Researcher: The target is a phospholipase D-like domain-containing protein from Parachlamydia acanthamoebae, and our sequence may be only one domain of it. The binder is an antibody Fv, with a heavy chain (HC) and a light chain (LC), each numbered sequentially.
Target: MIELIDDAKSSIKVAMNVWSYKDISRALVRAKQRGVDVQIITIQSNKLQEAIAILTSGGIPIKWSESHYKWMLVDDYTFVNGSPN
Starting binder, HC then LC: VH: DVQLQESGPSLVKPSQTLSLTCSVTGDSISVKAWSWIRKFPGNRLEYMGYVAGGDKTNYNPSLKSRISITRDTSKNQYYLDLNSVTTEDTATYYCANLGLQYWGQGTLVTVSA VL: DIVLTQSPATLSVTPGNSVSLSCRASQSVYNTLHWYQQKSHESPRLLIKAASYRDSGIPSRFSGSGSGTDFTLSINSVETEDFGMYFCQQLHDNLYTFGGGTKLEIK

Backbone model:
Amino acid sequence: MIELIDDAKSSIKVAMNVWSYKDISRALVRAKQRGVDVQIITIQSNKLQEAIAILTSGGIPIKWSESHYKWMLVDDYTFVNGSPN
Amino acid sequence: DVQLQESGPSLVKPSQTLSLTCSVTGDSISVKAWSWIRKFPGNRLEYMGYVAGGDKTNYNPSLKSRISITRDTSKNQYYLDLNSVTTEDTATYYCANLGLQYWGQGTLVTVSA
Amino acid sequence: DIVLTQSPATLSVTPGNSVSLSCRASQSVYNTLHWYQQKSHESPRLLIKAASYRDSGIPSRFSGSGSGTDFTLSINSVETEDFGMYFCQQLHDNLYTFGGGTKLEIK
């Protein structure tokens, strides 16, 4: 997962309702800093606050959704489907 | 350990271009994103924009016709150019990282005839 | 555009007392609101991330609460070093916006 994010060249779209890993959030911030277009869609949850803090304090805005998505699309080509929680 | 410092003129005449430099030490600018922010008299803060890796930029829409943010990775510096200034552009200008956690000390620029 | 309205504009307090500063957003920002302190002749300093997370090195007398549109920064037992300006800030569609600030001054 992190290697795919670090290899991204132009865009990452992530829709996730569980953000248990701070390392994924930090990798997304590194991609934003490289000039990659990072789009995050997630739900409001107390379990996500730490990941959200990393993303937003790293300069990544959050788009909020009430739908529960689990996917990532990198460079409009590589699609990753999330596992069940 | 990241340090940022603004430099440039403290006085600019109306209709001219305001040009500032941010010097970054303790980190390389080449793969990271860097911001400009200003504070007007009366303590109002305004985010101006950033330059990111690959020279990609994002500007505040209110400034987009007048602003340019560029960088020189060989000098580890990035720059603000604000065209056609008026007295309403008088402010303290700050450089900062993208996440606004590390700030320069600020430089006051006065626009006056 | 999301407008952040801070109140009061000025808050006078005797050191040792506690205060609360308000930030209201024109539409929900959920928990993506940050708090900054700026003392005289200093640059802004990040205090609170994502409504309630203190940044590294921030004293525990600072705390943040709220979500959606209504947010509060609380300072328990204000110290003389706490006087200055306080700003809230949010990020929407790659545009940072700041509140107008609250000046905390000695009574």
């Amino acid at each position: 997962m992190i290697e795919l994010i670090d290899d991204a060249k132009s865009s990452i779209k992530v829709a996730m309702n569980v953000w248990s890993y701070k390392d994924i959030s930090r990798a997304l911030v590194r991609a934003k800093q490289r000039g990659v277009d990072v789009q995050i869609i997630t739900i409001q949850s107390n379990k996500l606050q730490e990941a959200i803090a990393i993303l937003t304090s790293g300069g990544i805005p959050i788009k909020w959704s009430e739908s529960h998505y689990k996917w990532m699309l990198v460079d409009d080509y590589t699609f990753v489907n999330g596992s069940p929680n | 350990d990241v340090q940022l410092q603004e430099s440039g003129p403290s006085l600019v005449k109306p209709s001219q271009t305001l040009s500032l430099t941010c010097s970054v030490t303790g980190d390389s600018i080449s793969v990271k994103a860097w911001s400009w922010i200003r504070k007007f008299p009366g303590n109002r803060l305004e985010y101006m924009g950033y330059v990111a890796g690959g020279d990609k930029t994002n500007y505040n829409p209110s400034l987009k016709s007048r602003i340019s943010i560029t960088r020189d990775t060989s000098k580890n510096q990035y720059y603000l150019d604000l065209n056609s200034v008026t007295t309403e552009d008088t402010a303290t200008y700050y450089c900062a990282n993208l996440g606004l956690q590390y700030w320069g000390q600020g430089t006051l620029v006065t626009v006056s005839a | 555009d999301i407008v952040l309205t801070q109140s009061p504009a000025t808050l006078s307090v005797t050191p040792g007392n506690s205060v609360s500063l308000s930030c209201r957003a024109s539409q929900s920002v959920y928990n993506t609101l940050h708090w900054y302190q700026q003392k005289s002749h200093e640059s802004p300093r990040l205090l609170i991330k994502a409504a309630s997370y203190r940044d590294s090195g921030i004293p525990s007398r600072f705390s943040g609460s709220g979500s959606g549109t209504d947010f509060t920064l609380s300072i328990n037992s204000v110290e003389t070093e706490d006087f200055g300006m306080y700003f809230c800030q949010q990020l929407h569609d790659n545009l940072y916006t700041f509140g107008g600030g609250t000046k905390l001054e000695i009574k």
Where does this first template sit?

Modeller: On a surface built from two helical stretches (K32 to R34, and N46 to G58), nearby loops (including G35 and G59 to P61) and strand residues such as W64. HC covers the Q33 and G35 side: K32 packs on the target's Q33, the G53 backbone bonds to Q33's backbone, K56 reaches G35 and L98 rests on G59. LC covers the rest: Y30 and T32 lie against W64, Y53 against Q49, E50 and A53, L91 against G59, I60 and P61, while N94 hydrogen-bonds to K32. Structures and effects alike are computed from modelled interfaces, not measured, so real binding remains unknown.

Researcher: Start in CDR-L1, with LC Y to S at position 30. What happens?

Modeller: Predicted affinity falls sharply, and the template stays. Y30 packs on the target's Q44 and W64; with S30 the model finds no pose it can trust. Serine is probably too small to replace the tyrosine ring against W64.

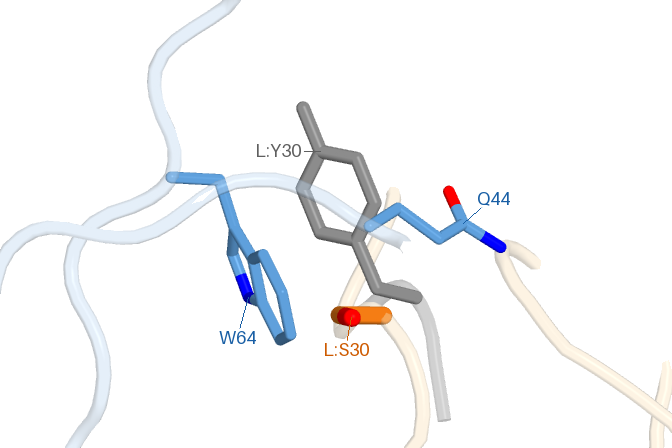
LC Y to S at position 30, laid onto the template's pose, with the old side chain in gray, the new one in orange and the target's Q44 and W64 in blue. Dashes in these pictures mark polar contacts in a single prediction; the description keeps to bonds found in a majority of the models.

Researcher: And LC Y to L at position 53, in CDR-L2?

Modeller: This substitution raises predicted affinity, so L53 joins the template. Y53 packs on the target's Q49, E50 and A53; L53 keeps Q49 and E50 only. The gain therefore isn't in its own contacts. Around it, though, H34 trades packing on T56 for a hydrogen bond to it, and both the A50 backbone and S52 now hydrogen-bond to Q49. Those polar contacts may account for the improvement.

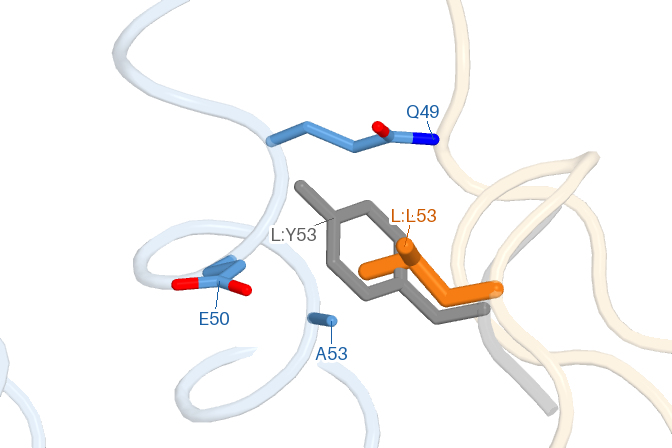
LC Y to L at position 53, beside the target's Q49, E50 and A53.

Researcher: On the heavy chain, take A to K at position 52, in CDR-H2.

Modeller: A large drop in predicted affinity; the template is unchanged. A52 only grazes the target's K32, Q33 and G35, and K52 leaves no reliable pose. A long, positive side chain is likely unwelcome so near the target's own K32.

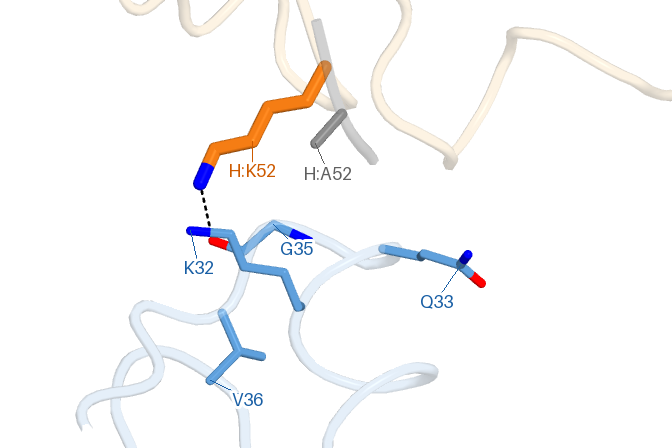
HC A to K at position 52, near the target's K32, Q33, G35 and V36.

Researcher: Now three LC substitutions together: Y to M at position 30, A to D at position 50 and N to E at position 94.

Modeller: Predicted affinity barely moves, and the template stays. M30 still packs on the target's Q44 and W64. D50 gives up the A50 backbone's bond to Q49, but its side chain hydrogen-bonds to T56 and to the backbone of A53. E94 swaps N94's hydrogen bond to K32 for a salt bridge, yet sits close to the like-charged D37 and no longer packs on P61. H34 also loses its bond to T56. Gains and losses may cancel, but the shares of the three can't be separated.

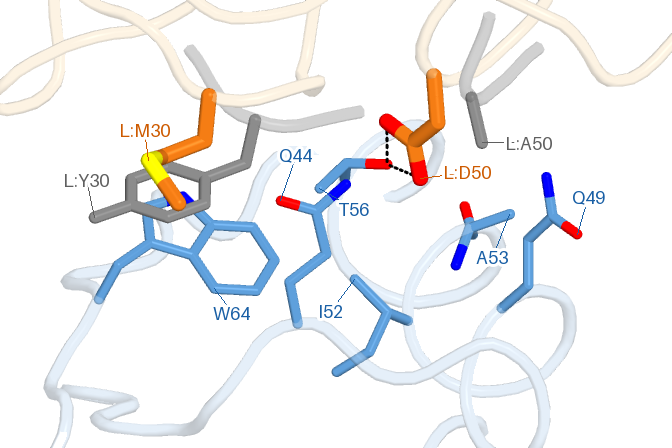
LC Y to M at position 30 and A to D at position 50, with the target's Q44, Q49, A53, T56 and W64.

Researcher: What does HC K to L at position 32, in CDR-H1, do?

Modeller: Next to nothing: predicted affinity is about level, and K32 stays in the template. Either side chain packs on the target's Q33. LC Y96 gains a hydrogen bond to the backbone of T56, without visible benefit. The lysine's charge seems to matter little here.

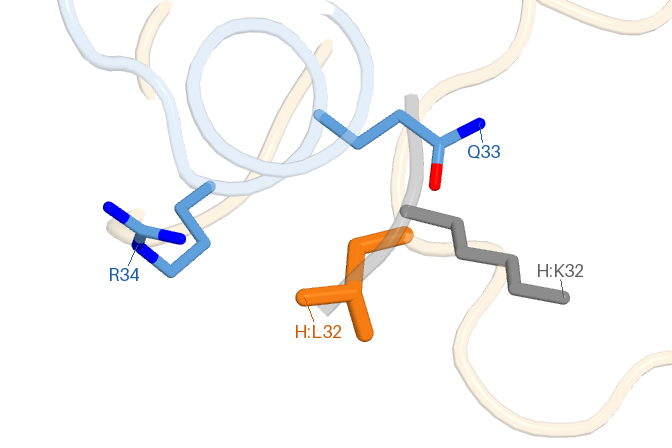
HC K to L at position 32, facing the target's Q33 and R34.

Researcher: HC L to N at position 98, in CDR-H3?

Modeller: Predicted affinity drops steeply, so the template keeps L98. That leucine packs on the target's K32 and G59, and with N98 the pose is no longer dependable. Asparagine is polar and probably can't supply the same apolar contact.

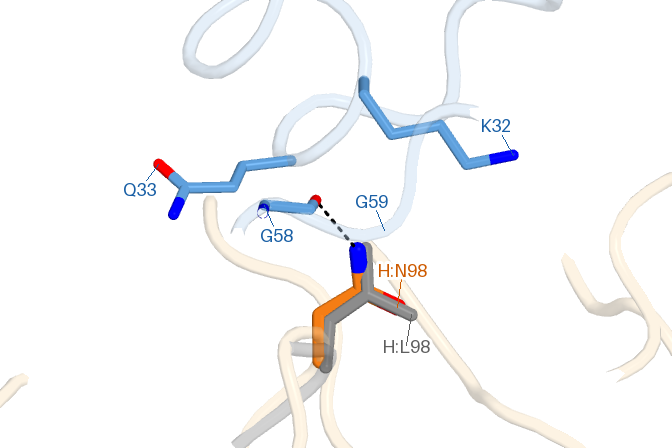
HC L to N at position 98, by the target's K32, Q33, G58 and G59.

Researcher: Another LC triple: T to Y at position 32, A to I at position 50 and N to F at position 94.

Modeller: The mutant is predicted to be far weaker, and the template stands. T32 packs on the target's T56 and W64, A50 packs on A53 while its backbone bonds to Q49, and N94 bonds to K32 and packs on P61. No trustworthy pose survives for any of the replacements. All three are bulkier, so crowding is a fair suspicion, but which one is responsible is unknown.

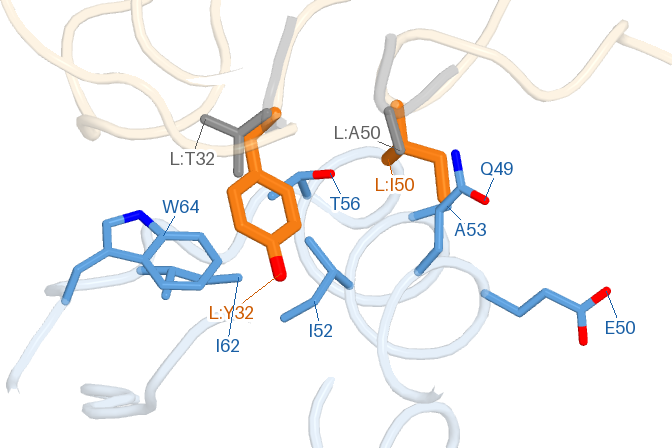
LC T to Y at position 32 and A to I at position 50, laid onto the template's pose, with the target's Q49, A53, T56 and W64.

Researcher: HC V to N at position 31, in CDR-H1?

Modeller: No real change in predicted affinity; the template keeps V31. Both residues just skim the target's Q33 and R34, so a polar side chain has little to gain or lose at this edge.

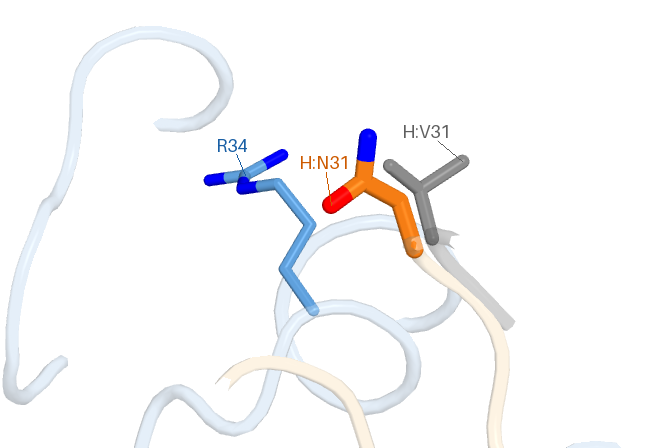
HC V to N at position 31, near the target's R34.

Researcher: Next, HC K to R at position 32 with LC H to N at position 34 and LC L to F at position 91.

Modeller: Predicted affinity collapses, and none of the three is kept. In the template, HC K32 packs on the target's Q33, LC H34 hydrogen-bonds to T56, and LC L91 packs on G59, I60 and P61. The mutant has no pose firm enough to show what replaces them, and the blame can't be divided.

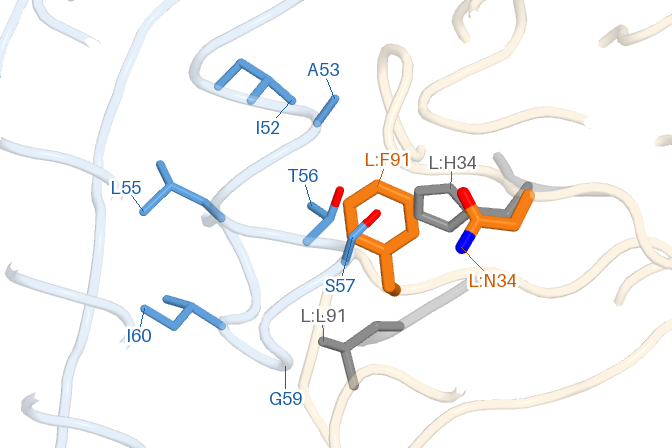
LC H to N at position 34 and L to F at position 91, laid onto the template's pose, with the target's T56, S57, G59 and I60.

Researcher: HC K to E at position 32, LC Y to Q at position 30 and LC L to I at position 53?

Modeller: Predicted affinity falls, though the pose holds; the template stays. E32 still packs on the target's Q33, and Q30 on Q44 and W64. I53 keeps Q49 but loses E50. Meanwhile H34 packs on T56 and S57, and K49 on S57. These contacts don't explain the decline, nor do they single out a culprit.

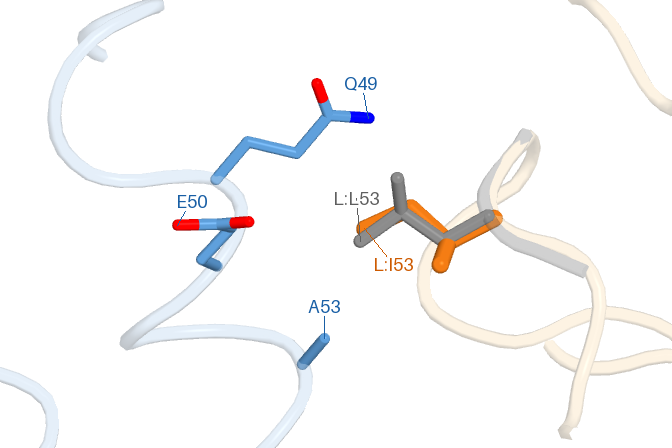
LC L to I at position 53, beside the target's Q49, E50 and A53.

Researcher: Take LC L to Y at position 91 alone, in CDR-L3.

Modeller: It lowers predicted affinity, so L91 remains. Y91 still packs on the target's G59, I60 and P61, and its side chain adds a hydrogen bond to the backbone of G59. HC Y50 also gains a bond to K32, while N94 stops packing on P61. On contacts alone the mutant looks no poorer; perhaps the larger ring fits less comfortably.

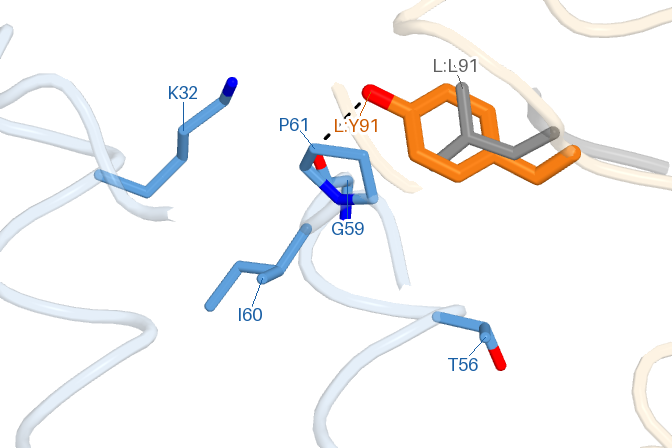
LC L to Y at position 91, against the target's K32, T56, G59, I60 and P61.

Researcher: LC N to L at position 31, in CDR-L1?

Modeller: Up goes predicted affinity, and L31 enters the template. N31 merely brushes the target's Q44, Q49, I52 and W64, whereas L31 packs properly on Q49 and I52. An apolar side chain plausibly suits I52 better. Nearby, Y30 now packs on S45 and hydrogen-bonds to its backbone, and HC Y50 bonds to K32.

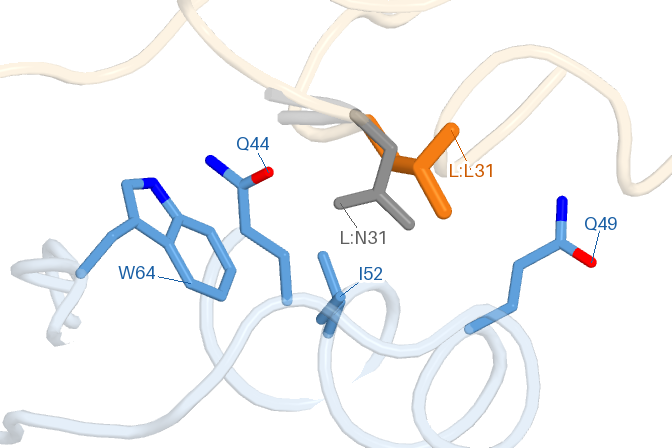
LC N to L at position 31, with the target's Q44, Q49, I52 and W64.

Researcher: Back to LC position 91, with L to I.

Modeller: Predicted affinity is essentially unchanged, and the template keeps L91. I91 holds the target's G59, I60 and P61 and adds T56. The two side chains are similar in size and equally apolar, which probably makes them interchangeable here.

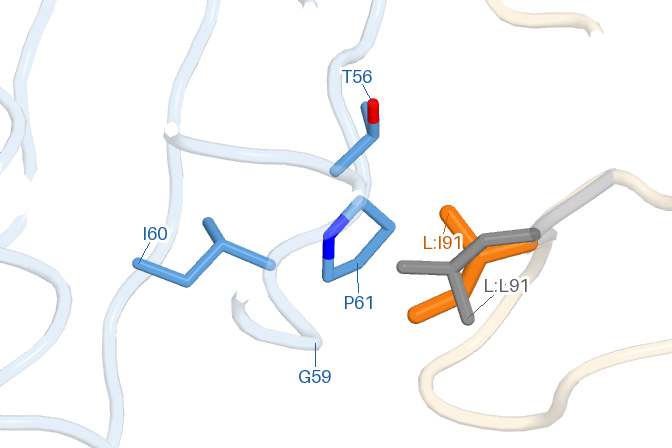
LC L to I at position 91, against the target's T56, G59, I60 and P61.

Researcher: HC G to N at position 53, HC L to Y at position 98 and LC L to I at position 31?

Modeller: A severe loss of predicted affinity, so all three are dropped. Yet much contact survives. The backbone bond at position 53 shifts from the target's Q33 to R34, Y98 packs as L98 does and adds a bond to the backbone of G59, and I31 still covers Q49 and I52. HC Y50 loses its bond to K32, and HC K56 its packing on G35. Nothing in this explains so large a fall, or which substitution drives it.

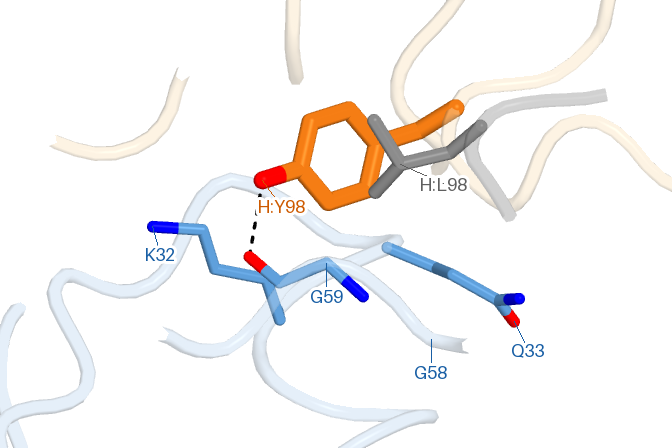
HC L to Y at position 98, by the target's K32, Q33, G58 and G59.

Researcher: LC Y to T at position 96, in CDR-L3?

Modeller: Predicted affinity plunges, and Y96 stays. Its side chain hydrogen-bonds to the backbones of the target's T56 and G59; T96 makes no lasting contact at all. Threonine is likely too short to reach. A new bond from HC K56 to the backbone of G35 doesn't compensate.

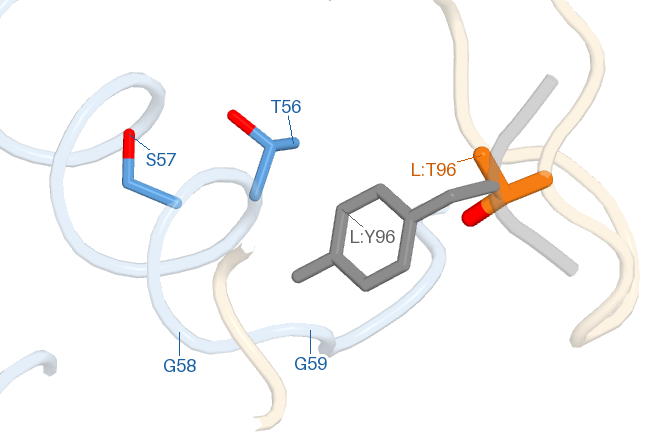
LC Y to T at position 96, near the target's T56, S57, G58 and G59.

Researcher: HC G to N at position 54, HC K to R at position 56 and LC Y to F at position 30?

Modeller: Together they improve predicted affinity, and all three are carried into the template. G54 scarcely meets the target's R34; N54 packs on R34 and G35 and hydrogen-bonds to both, which may be the main gain. R56 only skims S10, G35, V36 and D37. F30 keeps the packing on Q44, S45, I52 and W64 but gives up the tyrosine's bonds to the backbones of S45 and N46. No single substitution can be credited.

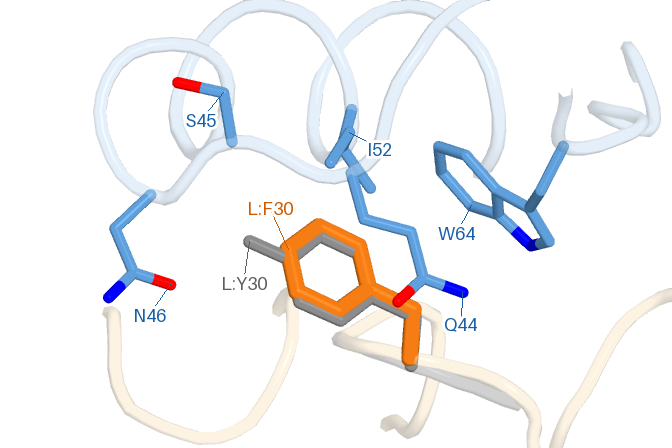
LC Y to F at position 30, with the target's Q44, S45, N46, I52 and W64.

Researcher: Which design is best overall, then?

Modeller: This last template, with HC N54 and R56 and LC F30, L31 and L53. It is predicted to bind far more strongly than the starting design.
Final binder, HC then LC: VH: DVQLQESGPSLVKPSQTLSLTCSVTGDSISVKAWSWIRKFPGNRLEYMGYVAGNDRTNYNPSLKSRISITRDTSKNQYYLDLNSVTTEDTATYYCANLGLQYWGQGTLVTVSA VL: DIVLTQSPATLSVTPGNSVSLSCRASQSVFLTLHWYQQKSHESPRLLIKAASLRDSGIPSRFSGSGSGTDFTLSINSVETEDFGMYFCQQLHDNLYTFGGGTKLEIK

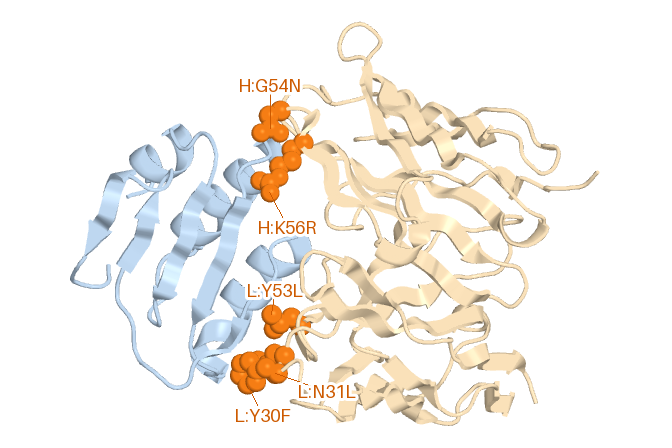
The whole final complex, target in pale blue and binder in pale orange, with the side chains that differ from the start as orange spheres.

Researcher: What does this target want from a binder?

Modeller: The predictions favor a broad, mostly apolar LC surface, pinned by a few hydrogen bonds. LC position 30 wants a large side chain, preferably aromatic, against W64: serine alone fails badly, while F30 sits in the best design. L31 suits I52, and L53 outdoes tyrosine beside Q49 and E50. At position 91, leucine or isoleucine serves, and tyrosine is worse. Y96 should stay for its bonds to the T56 and G59 backbones.

On HC, L98 should stay apolar, since asparagine there is costly, and position 52 should stay small, away from added positive charge near K32. Positions 31 and 32 tolerate some change, as V to N and K to L show. N54 looks promising beside R34 and G35, but it is untested apart from its partners. Equally unresolved are bulkier residues at LC positions 32, 50 and 94, which appear only in a failed combination; caution there is sensible, not proven.